Substitutions in a nanobody against hydrogenase maturation factor HypA

The surface of HypA that this nanobody covers is formed mainly by the N-terminal helix and a neighbouring strand near the C terminus. It mixes leucines and isoleucines with small polar and charged side chains. All structures and effects described here are predictions from models, and none has been checked by experiment.

The HypA sequence: MHEASIVTELLRIASDECSKNGYTKIDSIKVIVGRATGVMTDALLFAFNVLKEDTLAKEANLIIEEIPVRGVCKDCGKEFESNENYLIFECPSCGSFSVNIISGKELNITEMEVSQ

The starting nanobody: QVQLQESGGGLVQAGGSLRLSCTTSGQWVIYTVLSWFRQAPGEEREFVGAIIMVDGSTYYADSVKGRFTISRDNAKNTFYLQMNSLKTEDTAVYYCAASELELDDLSDEDLYDLWGQGTQVTVSS

Folding the sequences together gives this model.
């Protein structure tokens, strides 16, 4: 499962950072997820709650912030925003598929809370 | 300030082997594709191969298939390009690249958001 592999990597990053700083428990993790990633946030949360059990994050909450897609059409130059969760984008003004995605590709941790 | 850093380049005789490393210096970013590209003098940058993080699948350009192998060390945030049976035409600057997104065309360099600075590989006859 794509989301399960994402959670596995997320937990590895978080655990390494927590241990590197001398802490033994992760209390929360905040991630940003761009809608251009195609990641289903309910599936991500489900996988997190399953996979966290044998980790430093076993009692942690995962907080997900979704970032909308913003793009610029290469043909007409107009900016657009989309809340759709897929990888192919069409310019709403001119119908071109030649677009630059300028935000909405994010997939990273932004905050962690840790304790002893 | 996420960065990719290549290492392991150098001079090698034809038929020899060399292993390149690519390490992220940034933290907390979840990559879905890691790739190698190369550029010989006066030529366009070309795809060498990629690894898909979700399942570990690897893909290679025809010119290197069977000779080059991509692998990852999850504990060290490092992925490798093992180059065997090197030929003089493999001489190039080798770049690693990464994407947070799944890509429809692994060989399209414009789809990668993050690039290393490159490491020189020179294969002498």
């Amino acid at each position: 499962m794509h989301e399960a592999s994402i959670v596995t990597e997320l937990l590895r990053i978080a655990s390494d950072e927590c241990s590197k700083n001398g802490y033994t428990k992760i209390d929360s993790i905040k991630v940003i997820v761009g809608r251009a990633t195609g990641v289903m946030t309910d599936a991500l949360l489900f996988a997190f709650n399953v996979l966290k059990e044998d980790t430093l994050a076993k009692e942690a909450n995962l907080i997900i912030e979704e970032i909308p897609v913003r793009g610029v059409c290469k043909d007409c130059g107009k900016e657009f925003e989309s809340n759709e969760n897929y990888l192919i984008f069409e310019c709403p003004s001119c119908g071109s598929f030649s677009v630059n995605i300028i935000s909405g590709k994010e997939l990273n941790i932004t905050e962690m809370e840790v304790s002893q | 300030q996420v960065q990719l850093q290549e290492s392991g380049g150098g001079l090698v005789q034809a038929g020899g082997s060399l292993r390149l490393s690519c390490t992220t210096s940034g933290q907390w970013v979840i990559y879905t594709v890691l790739s190698w590209f190369r550029q010989a003098p006066g030529e366009e940058r070309e795809f060498v191969g990629a690894i898909i993080m979700v399942d570990g699948s690897t893909y290679y350009a025809d010119s290197v298939k069977g000779r080059f192998t991509i692998s990852r060390d999850n504990a060290k945030n490092t992925f490798y390009l093992q180059m065997n049976s090197l030929k003089t035409e493999d001489t190039a600057v080798y770049y690693c690249a990464a994407s947070e997104l799944e890509l429809d065309d692994l060989s399209d360099e414009d789809l990668y958001d993050l690039w290393g600075q490159g490491t020189q590989v020179t294969v002498s006859s």

Numbering runs sequentially along each chain rather than by an antibody scheme. In the starting complex, CDR1 lay across the helix and strand, CDR2 touched the helix, and CDR3 reached HypA His2, Thr37, Lys105 and Leu107. Framework Arg72 formed a salt bridge with HypA Glu9. Each step was made on the best design so far, the parent sequence, and compared with it.

The first step, W28L in CDR1, decreased predicted affinity. The nanobody's Trp28 had spanned helix and strand, contacting HypA Ile13, Glu17 and Ile109 through Met112, with a main-chain hydrogen bond to Ile109. The leucine variant could not be placed reliably on the target. Leucine is hydrophobic too, but probably too small to cover the same surface.

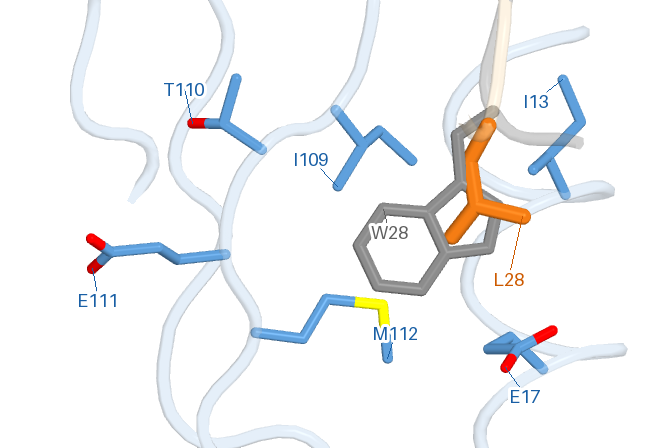
W28L beside HypA Ile13, Glu17 and Ile109 to Met112, with the old side chain gray, the new one orange and target residues blue. Dashes in these pictures mark polar contacts in a single prediction; the text follows the consensus of the predictions, so the two can differ.

Predicted affinity also decreased with I30Y. Ile30 of CDR1 had nestled against HypA Ile6, Glu9, Leu10 and Leu107, pairing its backbone with that of Leu107. Tyrosine gave no convincing complex, perhaps because a rigid ring with a polar tip fits poorly among these mostly aliphatic residues.

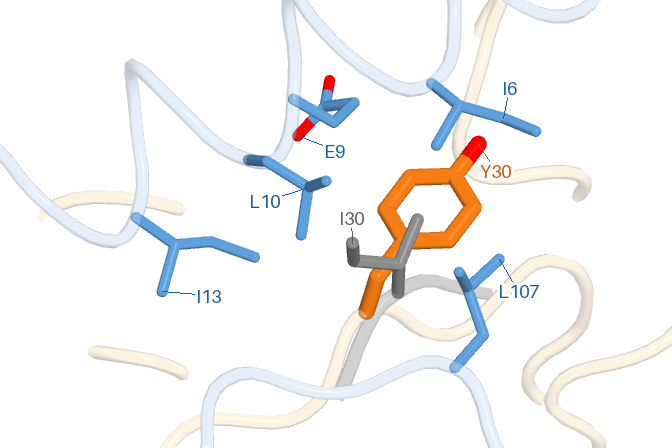
I30Y among HypA Ile6, Glu9, Leu10, Ile13 and Leu107.

In CDR3, L101Y brought a decrease in predicted affinity. Leu101 had rested against HypA Thr37, whereas the variant had no well-defined binding mode. The ring may have been too bulky for that spot.

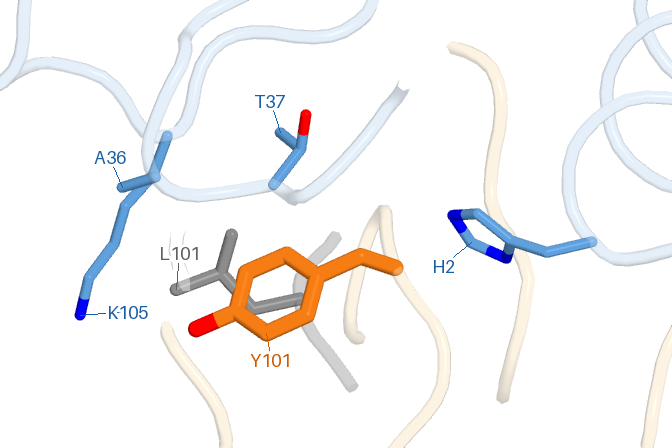
L101Y with HypA His2, Ala36, Thr37 and Lys105.

V29E, back in CDR1, decreased predicted affinity. Valine had touched HypA Asn108, and with glutamate the nanobody's placement became uncertain. A charge between the two residues that hydrogen-bond to the target strand could be costly to shield from water.

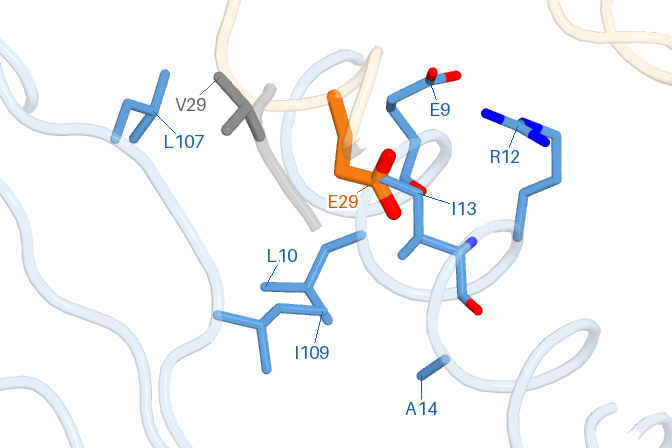
The V29E variant laid onto the parent's pose, near HypA Glu9, Arg12, Ile13, Leu107 and Ile109.

With I30F, predicted affinity decreased, and no dependable arrangement replaced the isoleucine's contacts with helix and strand. Phenylalanine lacks tyrosine's hydroxyl, so the shared difficulty was probably the size and shape of the ring.

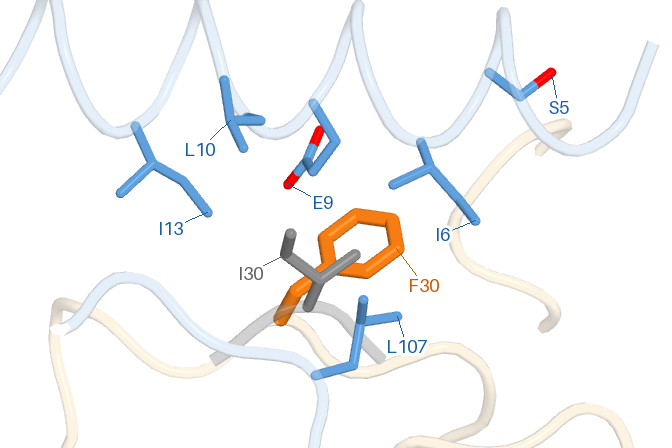
I30F next to HypA Ile6, Glu9, Leu10 and Leu107.

The substitution L101W likewise decreased predicted affinity. Where leucine had met HypA Thr37, no contacts could be trusted for tryptophan. As with tyrosine, crowding is a plausible cause.

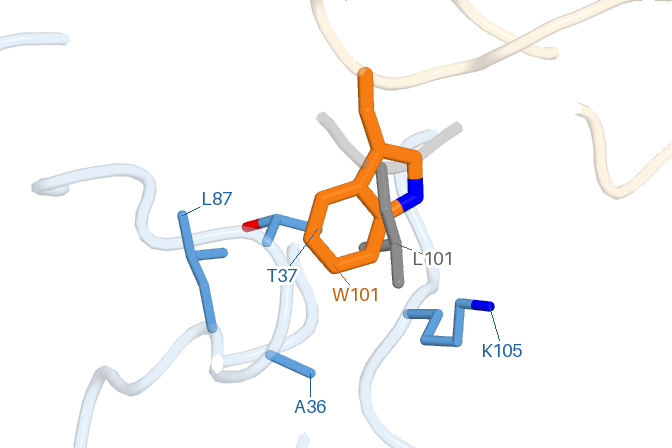
L101W alongside HypA Ala36, Thr37, Leu87 and Lys105.

A decrease in predicted affinity followed L101Q as well, again without a credible complex. Glutamine is close to leucine in size, so bulk alone cannot explain this position. The contact with HypA Thr37 seemed to favor a side chain both compact and nonpolar.

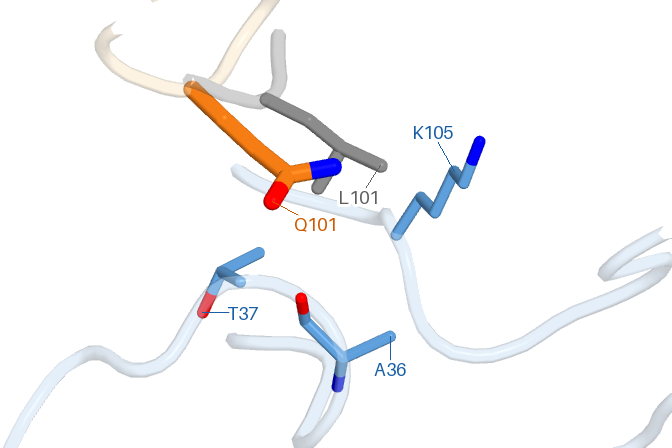
L101Q near HypA Ala36, Thr37 and Lys105.

W28N decreased predicted affinity and left the binding geometry unresolved. A short amide offers little in place of the broad indole face that had covered HypA Ile13 and the adjoining strand.

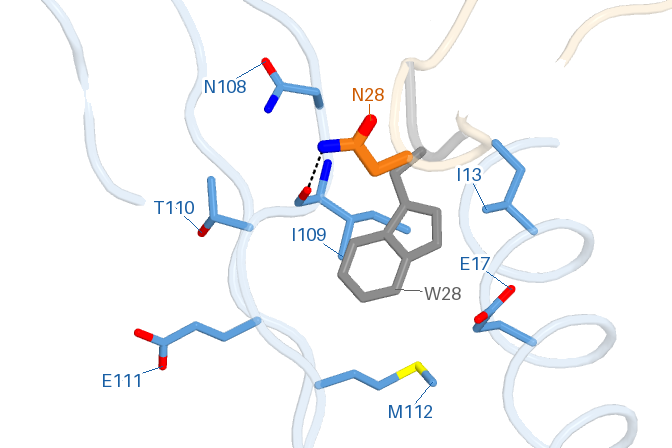
W28N with HypA Ile13, Glu17 and Asn108 to Met112.

After L101V, predicted affinity was about the same. Valine kept the contact with HypA Thr37 and added one with Lys105, consistent with a preference for modest aliphatic side chains. The extra contact brought no evident benefit, and the starting design remained the parent sequence.

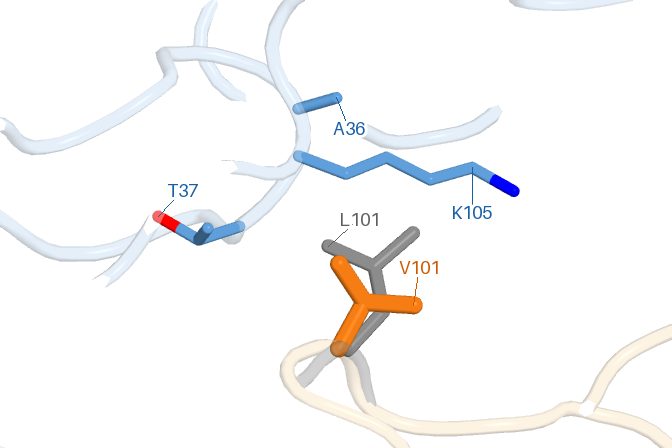
L101V beside HypA Ala36, Thr37 and Lys105.

E100P, one position earlier in CDR3, increased predicted affinity and was carried forward. Glutamate had leaned on HypA Leu107 and hydrogen-bonded to its backbone; proline kept only the packing. Elsewhere, nanobody Thr32 gained contacts with HypA Ser5 and Ile6, while Val29 drew away from the target's Asn108 and Glu102 lost its hydrogen bond to the target's His2. Proline may have stiffened the loop and given Leu107 a less polar neighbour, outweighing the lost bonds.

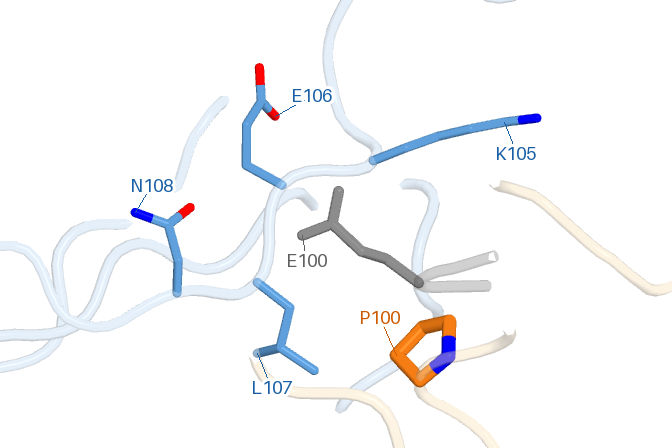
E100P along HypA Lys105 to Asn108.

On this new parent sequence, V29Y left predicted affinity essentially unchanged. Valine by now only grazed HypA Ile13, Leu107 and Asn108. Tyrosine settled against Asn108, but the salt bridge between nanobody Asp113 and HypA Lys105 disappeared, possibly cancelling any gain. Valine was retained.

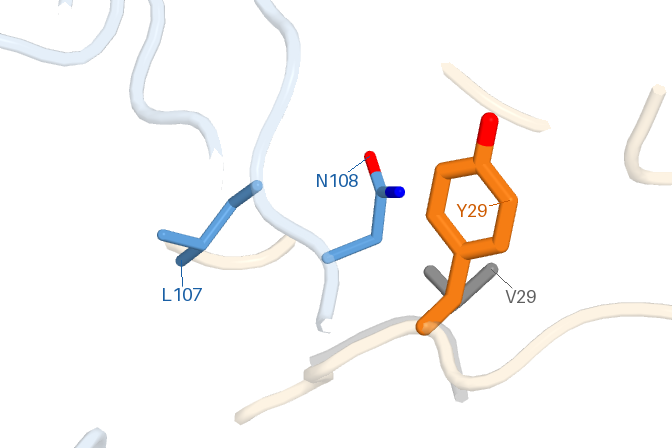
V29Y next to HypA Leu107 and Asn108.

Predicted affinity decreased with W28T. Threonine preserved the backbone hydrogen bond and packing with HypA Ile109 but no longer reached Ile13, Glu17 or Thr110 through Met112. The nanobody also lost Thr32's contact with HypA Ser5 and Asp113's salt bridge. Backbone pairing apparently could not make up for the missing ring.

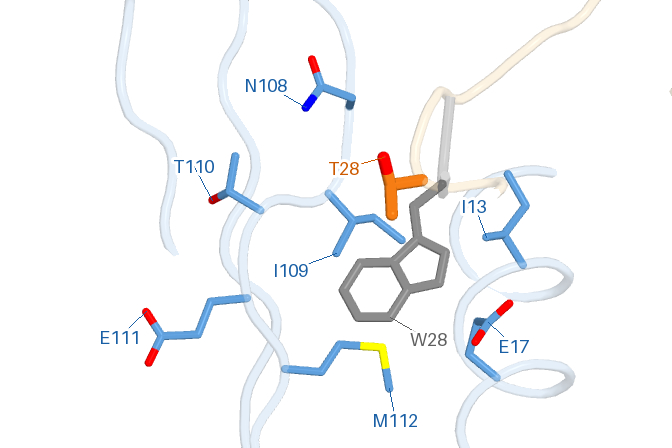
W28T facing HypA Ile13, Glu17 and Asn108 to Met112.

The next step, W28S, decreased predicted affinity too, and yielded no reliable docking. Serine is smaller still and presumably could not bridge helix and strand as tryptophan had.

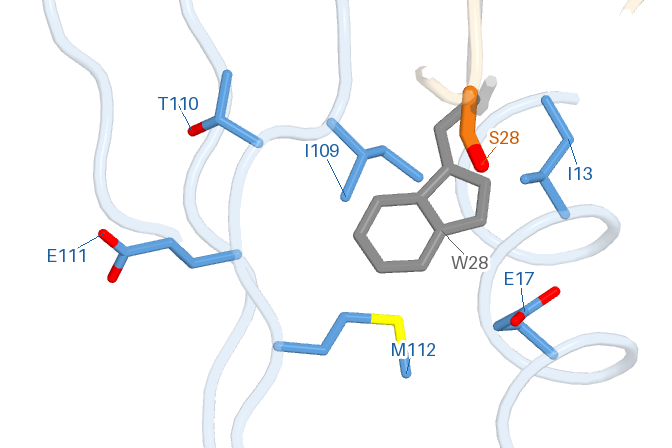
W28S with HypA Ile13, Glu17 and Ile109 to Met112.

Y31L in CDR1 increased predicted affinity and joined E100P in the parent sequence. Tyrosine and leucine both made only glancing contact with HypA Glu9, so the contacts do not explain the result.

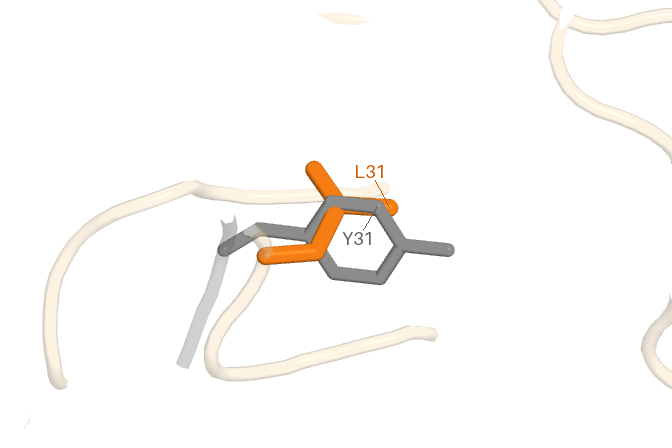
Y31L, with no HypA residue close enough to be drawn.

Against Y31L/E100P, W28F decreased predicted affinity. In this parent, Trp28 also hydrogen-bonded to HypA Glu17. Phenylalanine kept the backbone pairing and still touched Ile13, Glu17 and Ile109, but lost the bond to Glu17 and the contacts with Thr110 through Met112. This suggests that the indole's reach, and perhaps its NH donor, mattered beyond aromatic character alone.

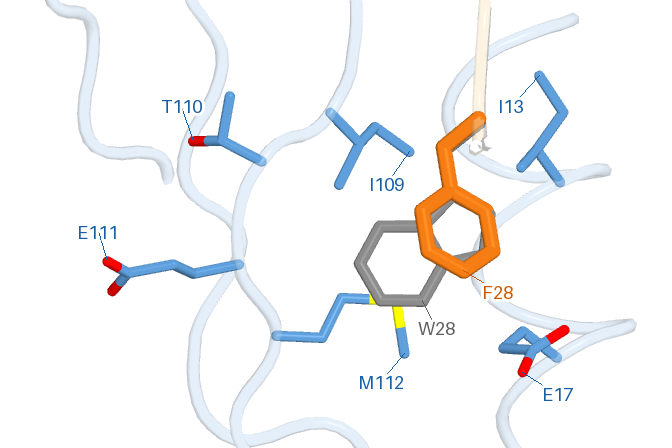
W28F beside HypA Ile13, Glu17 and Ile109 to Met112.

W28S, repeated on the same Y31L/E100P parent, caused a large decrease in predicted affinity. Of the tryptophan's interactions, only the main-chain bond to HypA Ile109 survived. Nanobody Val54 gained a contact with HypA Ser5, while Asp113 lost one with the target's Lys105. The vanished packing at position 28 was the likely cause of the decrease.

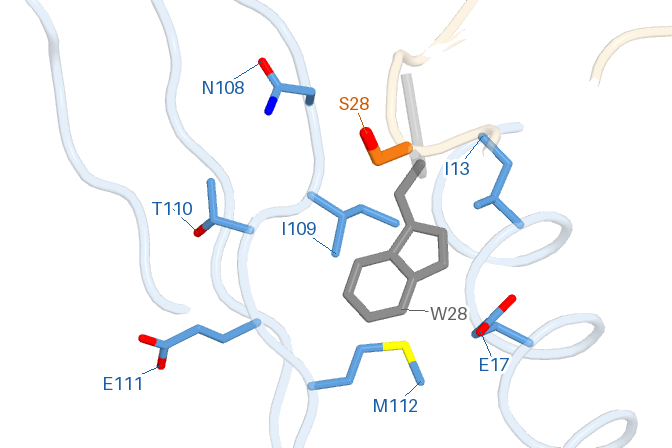
W28S near HypA Ile13, Glu17 and Asn108 to Met112.

With T32V in CDR1, predicted affinity increased, and the substitution was kept. Valine lay against HypA Ser5 and Ile6 just as threonine had. Nanobody Leu101 gained a contact with HypA His2, and Asp113 ceased to pack against the target's Lys105. Exchanging a hydroxyl for a methyl preserves the branched shape and probably made a better partner for the nonpolar Ile6.

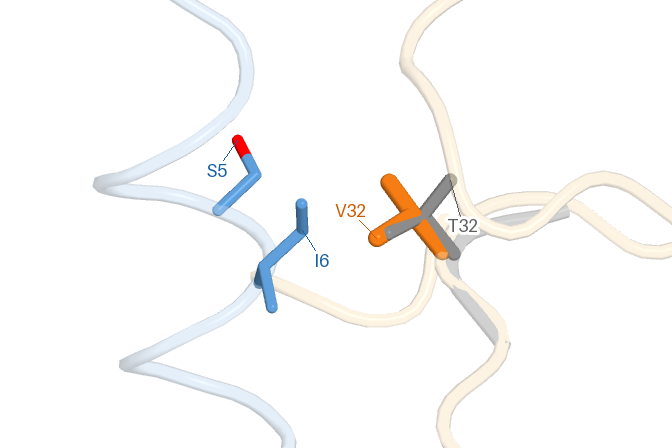
T32V against HypA Ser5 and Ile6.

The best design overall was Y31L/T32V/E100P. It showed a large increase in predicted affinity over the start, although its interface was modelled with only moderate confidence.

Its sequence: QVQLQESGGGLVQAGGSLRLSCTTSGQWVILVVLSWFRQAPGEEREFVGAIIMVDGSTYYADSVKGRFTISRDNAKNTFYLQMNSLKTEDTAVYYCAASPLELDDLSDEDLYDLWGQGTQVTVSS

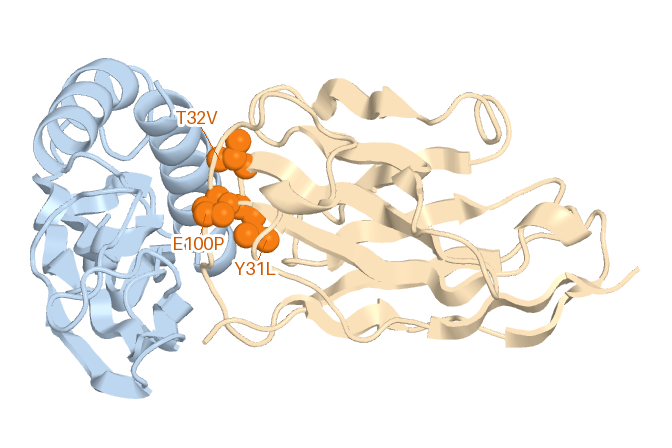
The whole final complex, with HypA pale blue, the nanobody pale orange and the Y31L/T32V/E100P side chains as orange spheres.

For this face of HypA, the predictions favor a binder whose CDR1 pairs with the target backbone at Leu107 and Ile109 while laying hydrophobic side chains across helix and strand. Trp28 and Ile30 carry that interface: tryptophan outranked every smaller replacement tried, and isoleucine outranked both aromatics. Around them, the binder does best with valine at 32 against HypA Ile6, proline at 100 against HypA Leu107, and leucine or valine at 101. Leucine is preferred to tyrosine at 31 for unclear reasons, and position 29 accepts valine or tyrosine.

The final model also has salt bridges from the binder's Arg72 and Asp113 to HypA Glu9 and Lys105, respectively, though neither position was varied. The predictions argue against shrinking Trp28, placing glutamate at 29, putting aromatic rings at 30 or 101, and using glutamine at 101.